Biochemist: How does an antibody grip a surface where aromatic rings and prolines lie among charged side chains? It has to cover the nonpolar parts without stranding the charges away from water. The target is NAD(P)H-dependent oxidoreductase subunit E from Gammaproteobacteria, and the binder is an Fv, numbered sequentially along each chain.

Target: MTRDEARNAEHEAAGVALARLRDGAGLRELTCAVQQALGYIPPHVVPLLAATAKVERPEVFELIATNPAFSFTPAGRHRIAICLGRNCTARGAGALAGAARRALSLDFFQTTPDRLMRLEPFYCFGKCAQGPNVRIDSSIHGSMTESRLLNLLDDLRKTA

Starting Fv: VH: EVKLVESGGGLVQPGGSRKLSCAASGFTLEKNIMAWVRQAPGKGPEWVAFIIVKQNVKYYADTVTGRFTISRENAKNTLYLEMSSLRSEDTAMYYCARISFGKGSAFLFDYWGQGTSVTVSS VL: DVVMTQTPLSLPVSLGDQASISCRSSQSLLLIEGRSALHWYLQKPGQSPKLLIYKASNRLSGVPDRFSGSGSGTDFTLKISRVEAEDLGVYFCSQGLDVHLTFGGGTKLEIK

Predicted starting complex, target first:
């Protein structure tokens, strides 16, 4: 599938999701429908949202950029969070984050193209003595090393 | 007072690399859409990259895709443009600019830095 | 992308003259609110561009009233009623309908 075909398919799917809502549905409700249908809000769908909600495009951008329910990027099946709290940073979390970025070819708040993994920061509050901490989905892994992190990421790839 | 100060330009051979910085003051990058805009001599401005900073969502002009990377460091309130595989047509003044999106009904560049010059010469 | 076309490329004037600069977009810039997402910038020599007029006709604070913008949809004009030396430089139109902001090629306002 070409980039243009994928973009057209997303635009059409957003249109279908919006058509299911009542006339006069507000911007937030319309945006929720697109988020549910696509798993994110592609920026190229913003004009459709703006036209449907009868608001200008900057208002749509502001809603999506500031509301945690919405994202311009797809969510990952697995969320990989590196603790960047002060104590974890002192214990080498910066190097750990660098290794994660290289291994996934991501920056923070990005998701792999196959939507398997999303990379994020977090702050572990009260668990710093076991740092550096990494959270994978709901599980926190203390005393993390670069090699152990890479092995965990490889395990996630194998079980996909 | 909003201020944007670019640095890191200079003379580069074709195929070379350069990293530009933009130090922001008077506002926080995190709540904004920030851009790198270039202007070749005698030409109009051309956006090359923008970033929706809070979500780290990045977009590139077709002319630079795969060669340029926009990024930011929120703790330093600093925007970056990493340029690789530079070509002579990348020669331009490079500006850091802020896109206004929360006031009014249209996008615009409300603040620009003074620019840093990049010359790609064989 | 929205293509912006400016004419003329160069506009020689004498001080005190009226100047008129045209801008055309490849797509309508009309906003739902009724104004158009067309902006004018001035770049003085050695400086970065600075916003003068937003949404076709709205002067930014501090811009003299000798500057006026008009037009809607796809065709726009910037007029300077009595050109002063501080008005010299390159004028750019820009569209703001889409976040992928695009500019015209510029019009250099210069002394004959």
């Amino acid at each position: 599938m070409t980039r243009d075909e994928a973009r057209n398919a997303e635009h059409e799917a957003a249109g279908v999701a919006l058509a299911r809502l009542r006339d006069g549905a507000g911007l937030r409700e319309l945006t929720c429908a697109v988020q549910q249908a696509l798993g994110y809000i592609p920026p190229h769908v913003v004009p459709l949202l703006a036209a449907t909600a009868k608001v200008e495009r900057p208002e749509v951008f502001e809603l999506i950029a500031t509301n945690p329910a919405f994202s311009f990027t797809p969510a990952g099946r697995h969320r990989i969070a590196i603790c960047l709290g002060r104590n974890c940073t002192a214990r080498g979390a910066g190097a750990l984050a660098g290794a994660a970025r290289r291994a996934l070819s991501l920056d923070f708040f990005q998701t792999t193209p196959d939507r398997l993994m999303r990379l994020e920061p977090f702050y572990c509050f009260g668990k710093c003595a076991q740092g550096p901490n990494v959270r994978i989905d709901s599980s926190i892994h203390g005393s993390m090393t670069e090699s152990r992190l890479l092995n965990l990421l490889d395990d996630l790839r194998k079980t996909a | 007072e909003v201020k944007l100060v670019e640095s890191g330009g200079g003379l580069v051979q074709p195929g070379g690399s350069r990293k530009l910085s933009c130090a922001a003051s008077g506002f926080t990058l995190e709540k904004n859409i920030m851009a790198w805009v270039r202007q070749a001599p005698g030409k109009g401005p051309e956006w090359v990259a923008f970033i929706i900073v809070k979500q780290n969502v990045k977009y590139y002009a077709d002319t630079v895709t795969g060669r340029f990377t926009i990024s930011r460091e929120n703790a330093k309130n600093t925007l970056y443009l990493e340029m690789s595989s530079l070509r002579s047509e990348d020669t331009a003044m490079y500006y850091c600019a802020r896109i206004s999106f929360g006031k009014g009904s249209a996008f615009l560049f409300d603040y620009w830095g003074q620019g840093t010059s990049v010359t790609v010469s064989s | 992308d929205v293509v912006m076309t400016q004419t003329p490329l160069s506009l020689p004037v004498s001080l005190g003259d009226q100047a008129s600069i045209s801008c055309r977009s490849s797509q309508s810039l009309l906003l739902i609110e009724g104004r158009s997402a067309l902006h004018w910038y001035l770049q003085k020599p050695g400086q970065s561009p600075k916003l003068l007029i937003y949404k076709a006709s709205n002067r930014l604070s501090g811009v003299p009233d000798r500057f006026s913008g008009s037009g809607s949809g796809t065709d726009f004009t910037l007029k300077i009623s009595r050109v002063e030396a501080e008005d010299l430089g390159v004028y750019f139109c820009s569209q703001g309908l889409d976040v992928h902001l695009t500019f015209g090629g510029g019009t250099k306002l210069e002394i004959k």

Structural biologist: Every structure and binding effect we discuss is inferred by computation, not measured.

Biochemist: What happens with heavy-chain S105Y + light-chain V99M, in CDR-H3 and CDR-L3?

Structural biologist: Predicted affinity is lower. Both side chains grow, but neither this mutant nor the starting Fv can be placed reliably on the target, so contacts offer no explanation.

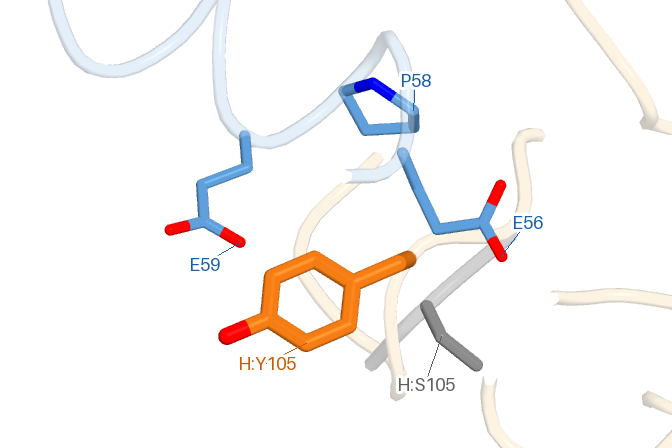
Heavy-chain S105Y near target E56, P58 and E59, with the old binder overlaid on the new pose, the old side chain gray, the new one orange and target residues blue. Here and below, any dashes link polar atoms that lie close in one sampled model; the text follows the consensus of the predictions, so the two can differ.

Biochemist: And heavy-chain I52A + K54N, in CDR-H2?

Structural biologist: A predicted loss. The loop gives up hydrophobic bulk and a positive charge, and the binding geometry remains uncertain.

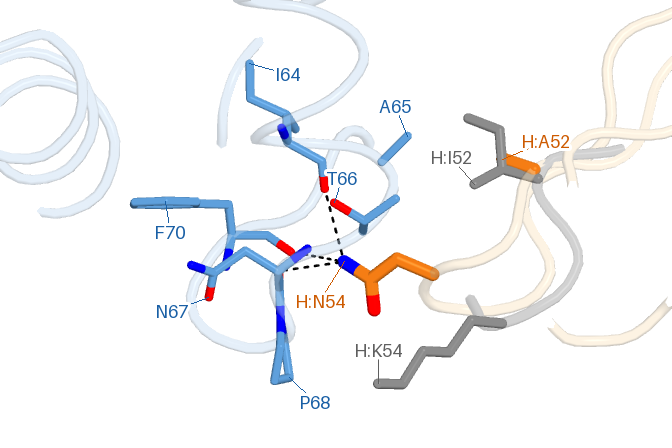
Heavy-chain I52A + K54N near target I64, A65 and F70, with the old binder overlaid on the new pose.

Biochemist: What about heavy-chain K54E + light-chain L31H, the latter in CDR-L1?

Structural biologist: Predicted affinity falls. One charge reverses and a leucine gives way to a polar ring, again with no dependable structure to interpret.

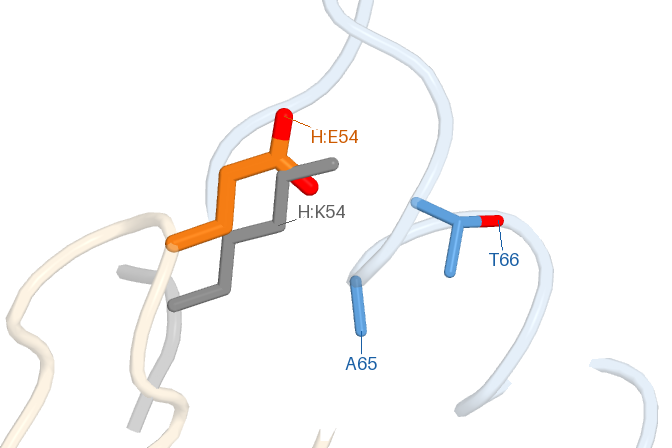
Heavy-chain K54E near target A65 and T66.

Biochemist: Heavy-chain F101S + light-chain L97T, in CDR-H3 and CDR-L3?

Structural biologist: Predicted affinity is essentially unchanged. Small hydroxyl side chains replace hydrophobic ones without settling the pose, and the starting Fv remains the parent.

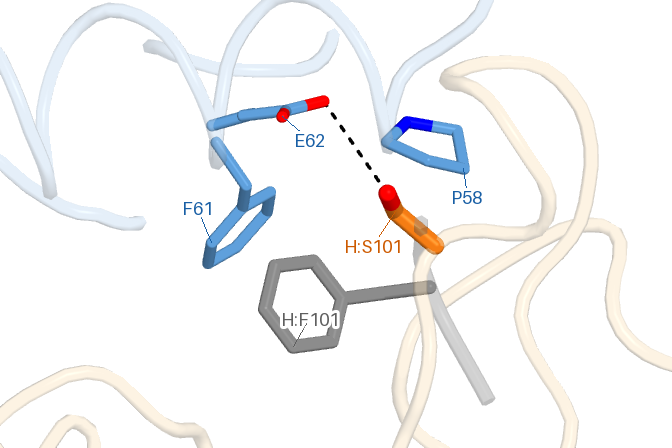
Heavy-chain F101S near target P58, F61 and E62.

Biochemist: What does heavy-chain Q55Y do in CDR-H2?

Structural biologist: It brings a large predicted gain and becomes the parent. The complex now has a credible pose, with the tyrosine against target S71, F72, T73 and F109, and a backbone hydrogen bond linking it to target Q110. A broad ring probably suits these partly aromatic loops better than a flexible, polar glutamine.

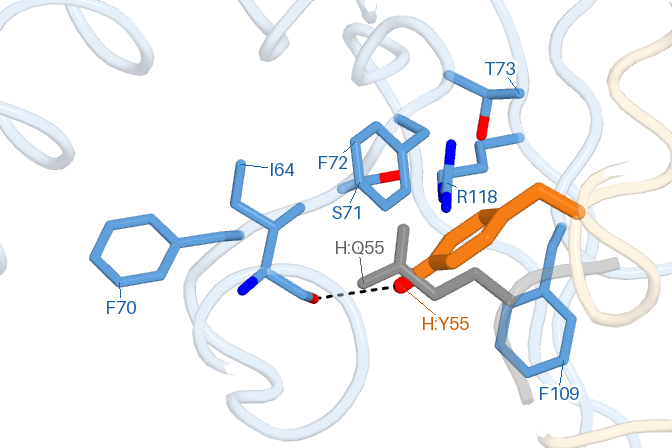
Heavy-chain Q55Y with target S71, F72, T73 and F109.

Biochemist: And heavy-chain S105K + F107V, both in CDR-H3?

Structural biologist: A large predicted loss. In the parent, S105 only grazes target P58, while F107 lies against target R57, P58 and F61. The mutant has no reliable pose. Removing the ring could be responsible, but so could adding lysine.

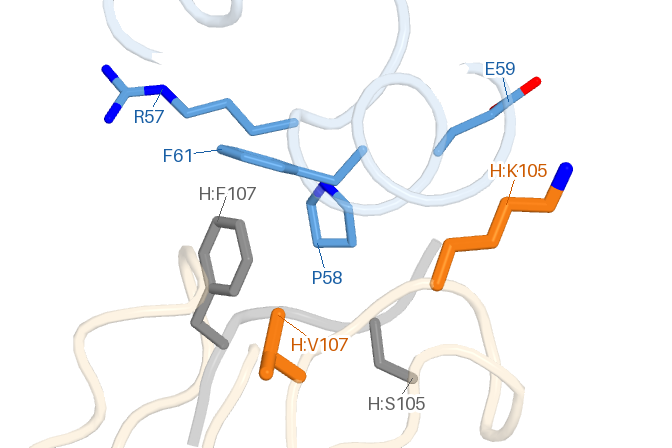
Heavy-chain S105K + F107V with target R57, P58, E59 and F61.

Biochemist: How about heavy-chain F107S + light-chain L97Y?

Structural biologist: Predicted affinity is much lower, and the pose becomes uncertain. Serine cannot cover what the phenylalanine does, though tyrosine also adds bulk where light-chain L97 just brushes target R57. Their effects cannot be separated.

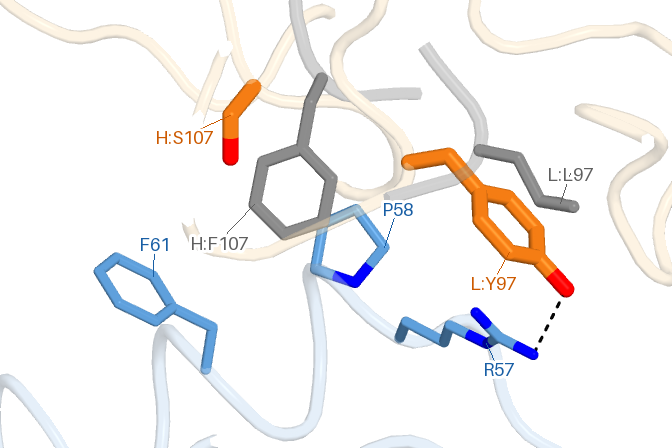
Heavy-chain F107S + light-chain L97Y with target R57, P58 and F61.

Biochemist: Heavy-chain I52Y alone?

Structural biologist: Predicted affinity drops sharply. Isoleucine rests against target P43 and F72. Tyrosine keeps both and reaches target F61, but heavy-chain Y55 loses its backbone hydrogen bond to target Q110. The larger ring may push CDR-H2 out of position.

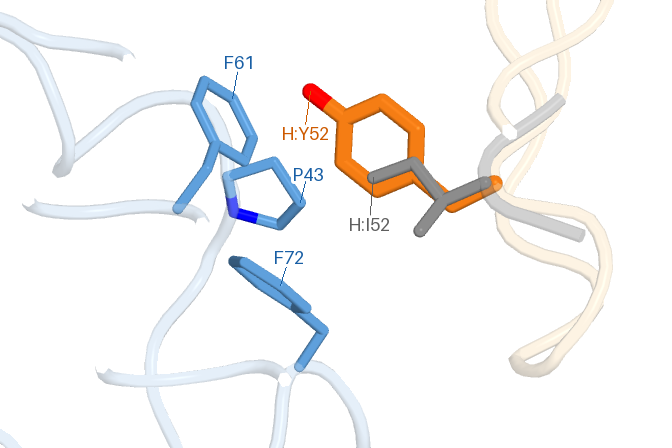
Heavy-chain I52Y with target P43, F61 and F72.

Biochemist: What about heavy-chain Y59I + F101L, in CDR-H2 and CDR-H3?

Structural biologist: A predicted gain, so both join Y55 in the parent. Position 59 loses contact with target P43, and position 101 keeps target P58 but releases F61 and E62. Meanwhile, heavy-chain V57 gains contact with target F72. Smaller side chains may let the loops settle better, but neither substitution can take the credit alone.

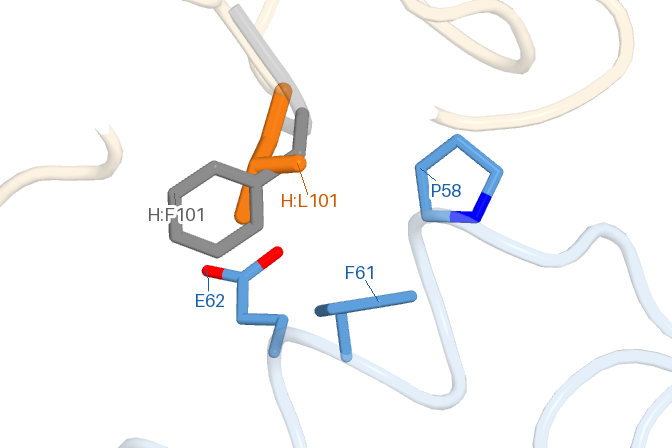
Heavy-chain F101L with target P58, F61 and E62.

Biochemist: And heavy-chain I52F?

Structural biologist: The predicted loss is large. The parent's isoleucine touches target F72, whereas the mutant cannot be placed with confidence. Since phenylalanine and tyrosine both fare badly, the ring itself is the likely problem.

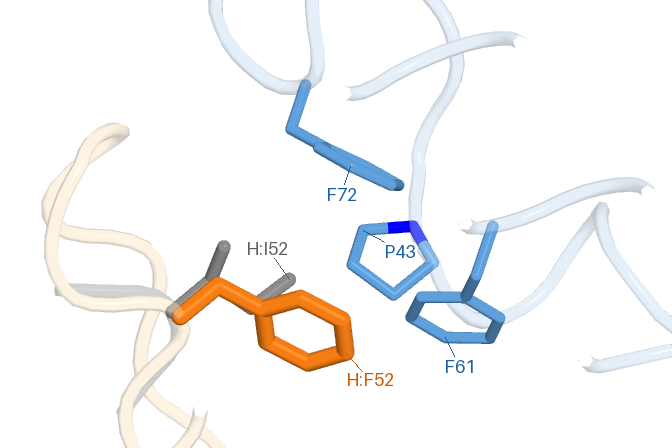
Heavy-chain I52F with target P43, F61 and F72, the mutant overlaid on the parent's pose.

Biochemist: Heavy-chain N56S + light-chain I32F, in CDR-H2 and CDR-L1?

Structural biologist: Predicted affinity is far lower. Serine keeps asparagine's glancing contact with target Q110 and also skims D107. Phenylalanine, like isoleucine, meets target K54, V55 and E56 and retains the backbone hydrogen bond to E56. Such similar contacts leave the loss unexplained.

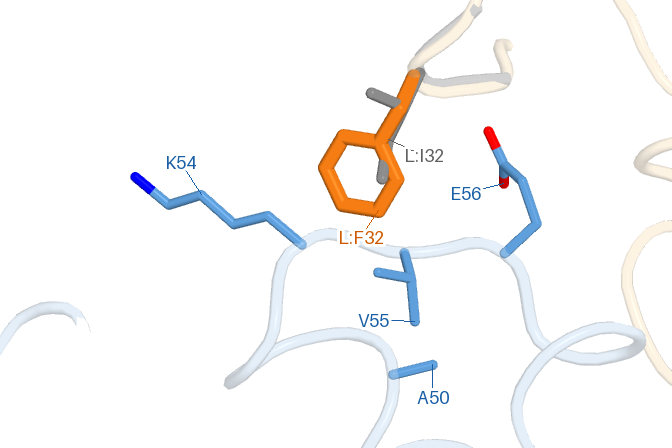
Light-chain I32F with target A50, K54, V55 and E56.

Biochemist: What comes of heavy-chain I52L + N56T?

Structural biologist: A large predicted loss. Leucine still meets target F72, and threonine goes beyond asparagine's light touch, contacting target D107 and forming a backbone hydrogen bond with Q110. However, heavy-chain Y55 loses its own bond to Q110, and heavy-chain V57 leaves target P43. The new contacts seem to come at their neighbours' expense.

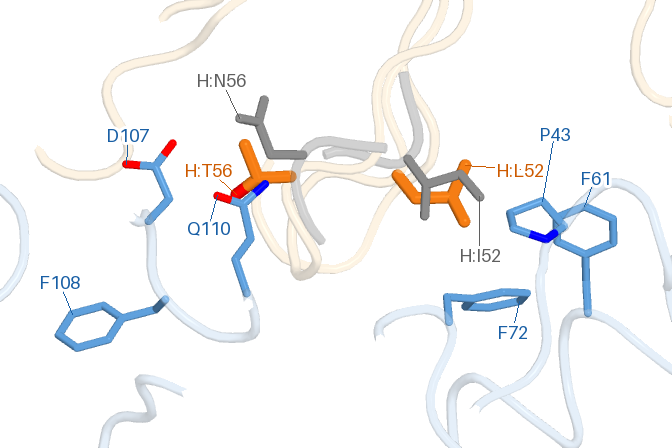
Heavy-chain I52L + N56T with target P43, F72, D107 and Q110.

Biochemist: And heavy-chain N56H by itself?

Structural biologist: Predicted affinity is much lower. Histidine adds only a faint contact with target D107 to that with Q110. Heavy-chain Y55 again loses its hydrogen bond, and light-chain V99 parts from target F61. Even a marginal residue can apparently affect how the whole Fv sits.

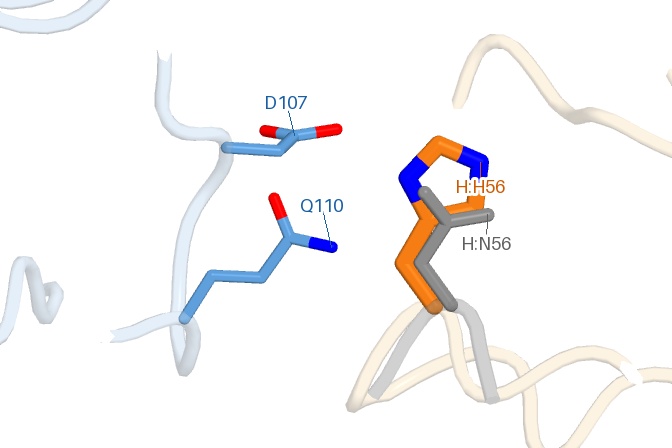
Heavy-chain N56H with target D107 and Q110.

Biochemist: Heavy-chain S105I, in CDR-H3?

Structural biologist: That gives a large predicted loss. In the current parent, serine sits against target E56. Isoleucine only grazes target P58, and light-chain V99 loses target F61. A branched hydrocarbon may be a poor neighbour for the glutamate.

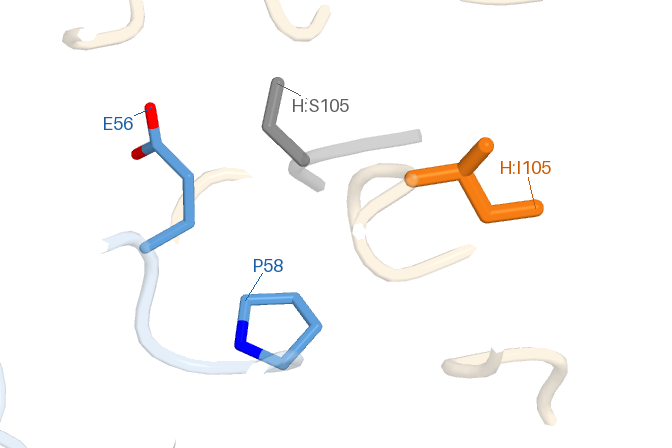
Heavy-chain S105I with target E56 and P58.

Biochemist: How about heavy-chain G104K + light-chain D98I, in CDR-H3 and CDR-L3?

Structural biologist: Predicted affinity falls steeply, and no reliable pose remains. Isoleucine cannot make the salt bridge that D98 forms with target R57. Glycine hardly touches target P58, but replacing it restricts the backbone and here adds a charge. Either substitution could do the damage.

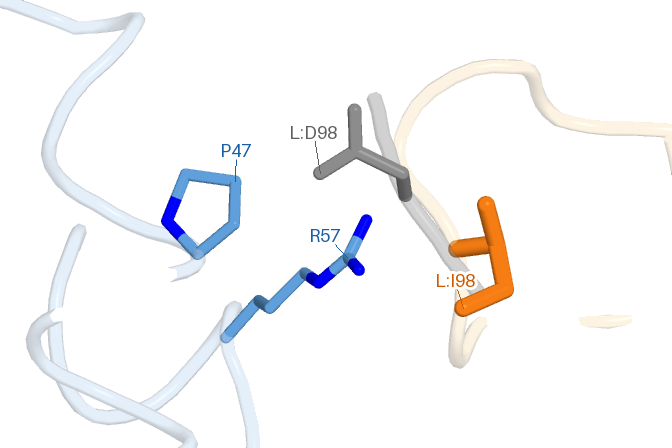
Light-chain D98I with target P47 and R57.

Biochemist: Heavy-chain N56S + L101I?

Structural biologist: Predicted affinity is lower. Unlike asparagine, serine contacts and hydrogen-bonds to both target D107 and Q110, the latter through backbone, and heavy-chain framework R72 also reaches D107. Isoleucine, though, barely meets target P58, where leucine rests. Its branching near the backbone may cost more than the polar contacts return.

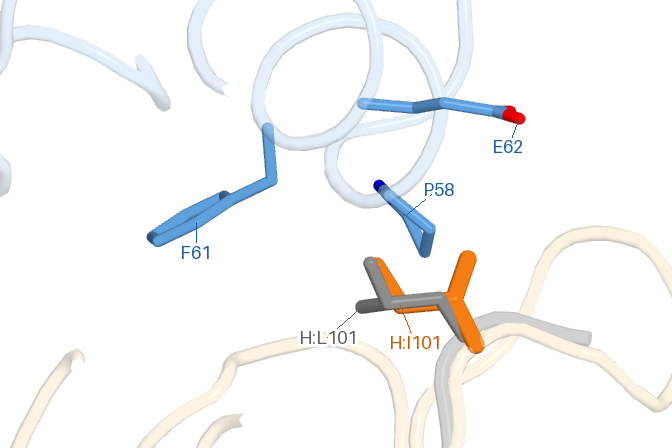
Heavy-chain L101I with target P58, F61 and E62.

Biochemist: And heavy-chain I33F + F107T, in CDR-H1 and CDR-H3?

Structural biologist: A predicted gain, and both are carried forward. Position 33 extends from target F61 to A65 and F72 as well, while position 107 gives up target R57 and F61 but keeps P58. Heavy-chain G104 gains backbone hydrogen bonds to target E62 and the E59 backbone. Target E56 loses its contact with heavy-chain S105 and its backbone hydrogen bond with light-chain E33. The new ring may compensate for the one removed, which would fit the losses in the mutants carrying F107V or F107S without it.

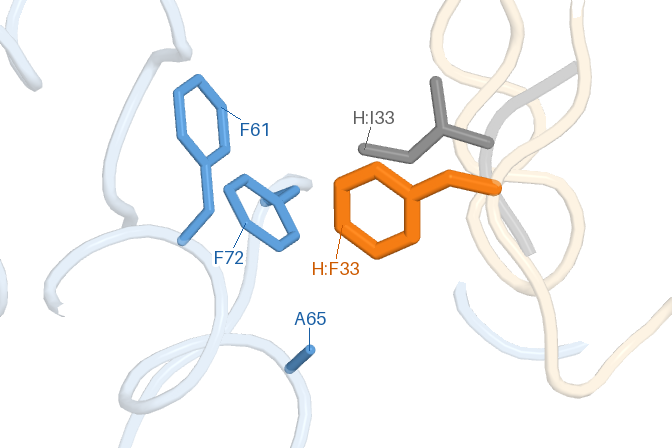
Heavy-chain I33F with target F61, A65 and F72.

Biochemist: Which design is best overall?

Structural biologist: Heavy-chain I33F + Q55Y + Y59I + F101L + F107T, with the light chain unchanged. Its predicted affinity is far higher than the starting Fv's, and its interface is confidently modelled.

Final Fv: VH: EVKLVESGGGLVQPGGSRKLSCAASGFTLEKNFMAWVRQAPGKGPEWVAFIIVKYNVKIYADTVTGRFTISRENAKNTLYLEMSSLRSEDTAMYYCARISLGKGSATLFDYWGQGTSVTVSS VL: DVVMTQTPLSLPVSLGDQASISCRSSQSLLLIEGRSALHWYLQKPGQSPKLLIYKASNRLSGVPDRFSGSGSGTDFTLKISRVEAEDLGVYFCSQGLDVHLTFGGGTKLEIK

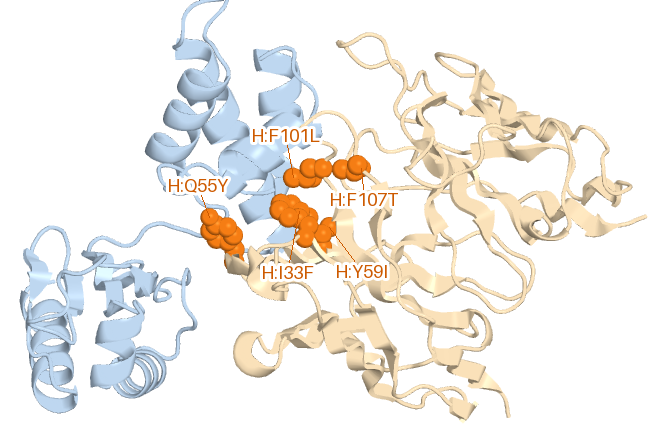
The final complex, with the target pale blue, the binder pale orange and side chains that differ from the start as orange spheres.

Biochemist: So what does this target want from a binder?

Structural biologist: The predictions favor aromatic rings at particular places. Heavy-chain Y55, the only isolated gain, lies against target F72 and F109, and heavy-chain F33 spans target F61, A65 and F72. Aliphatic side chains fill in around them. In the final model, heavy-chain I52, V57 and I59 together cover target P43 and F72, and heavy-chain L101 now reaches target P58, F61 and E62. Light-chain L31 and I32 meet target E56, and light-chain V99 meets target F61.

The modelled salt bridges pair light-chain D98 with target R57 and heavy-chain R72 with target D107, while glycine at heavy-chain 104 supplies backbone hydrogen bonds.

On the heavy chain, the predictions argue against rings at 52, histidine at 56 and isoleucine at 105, and they support shrinking F107 only as threonine alongside F33. They also disfavor added contacts that come with losing the hydrogen bond between heavy-chain Y55 and target Q110.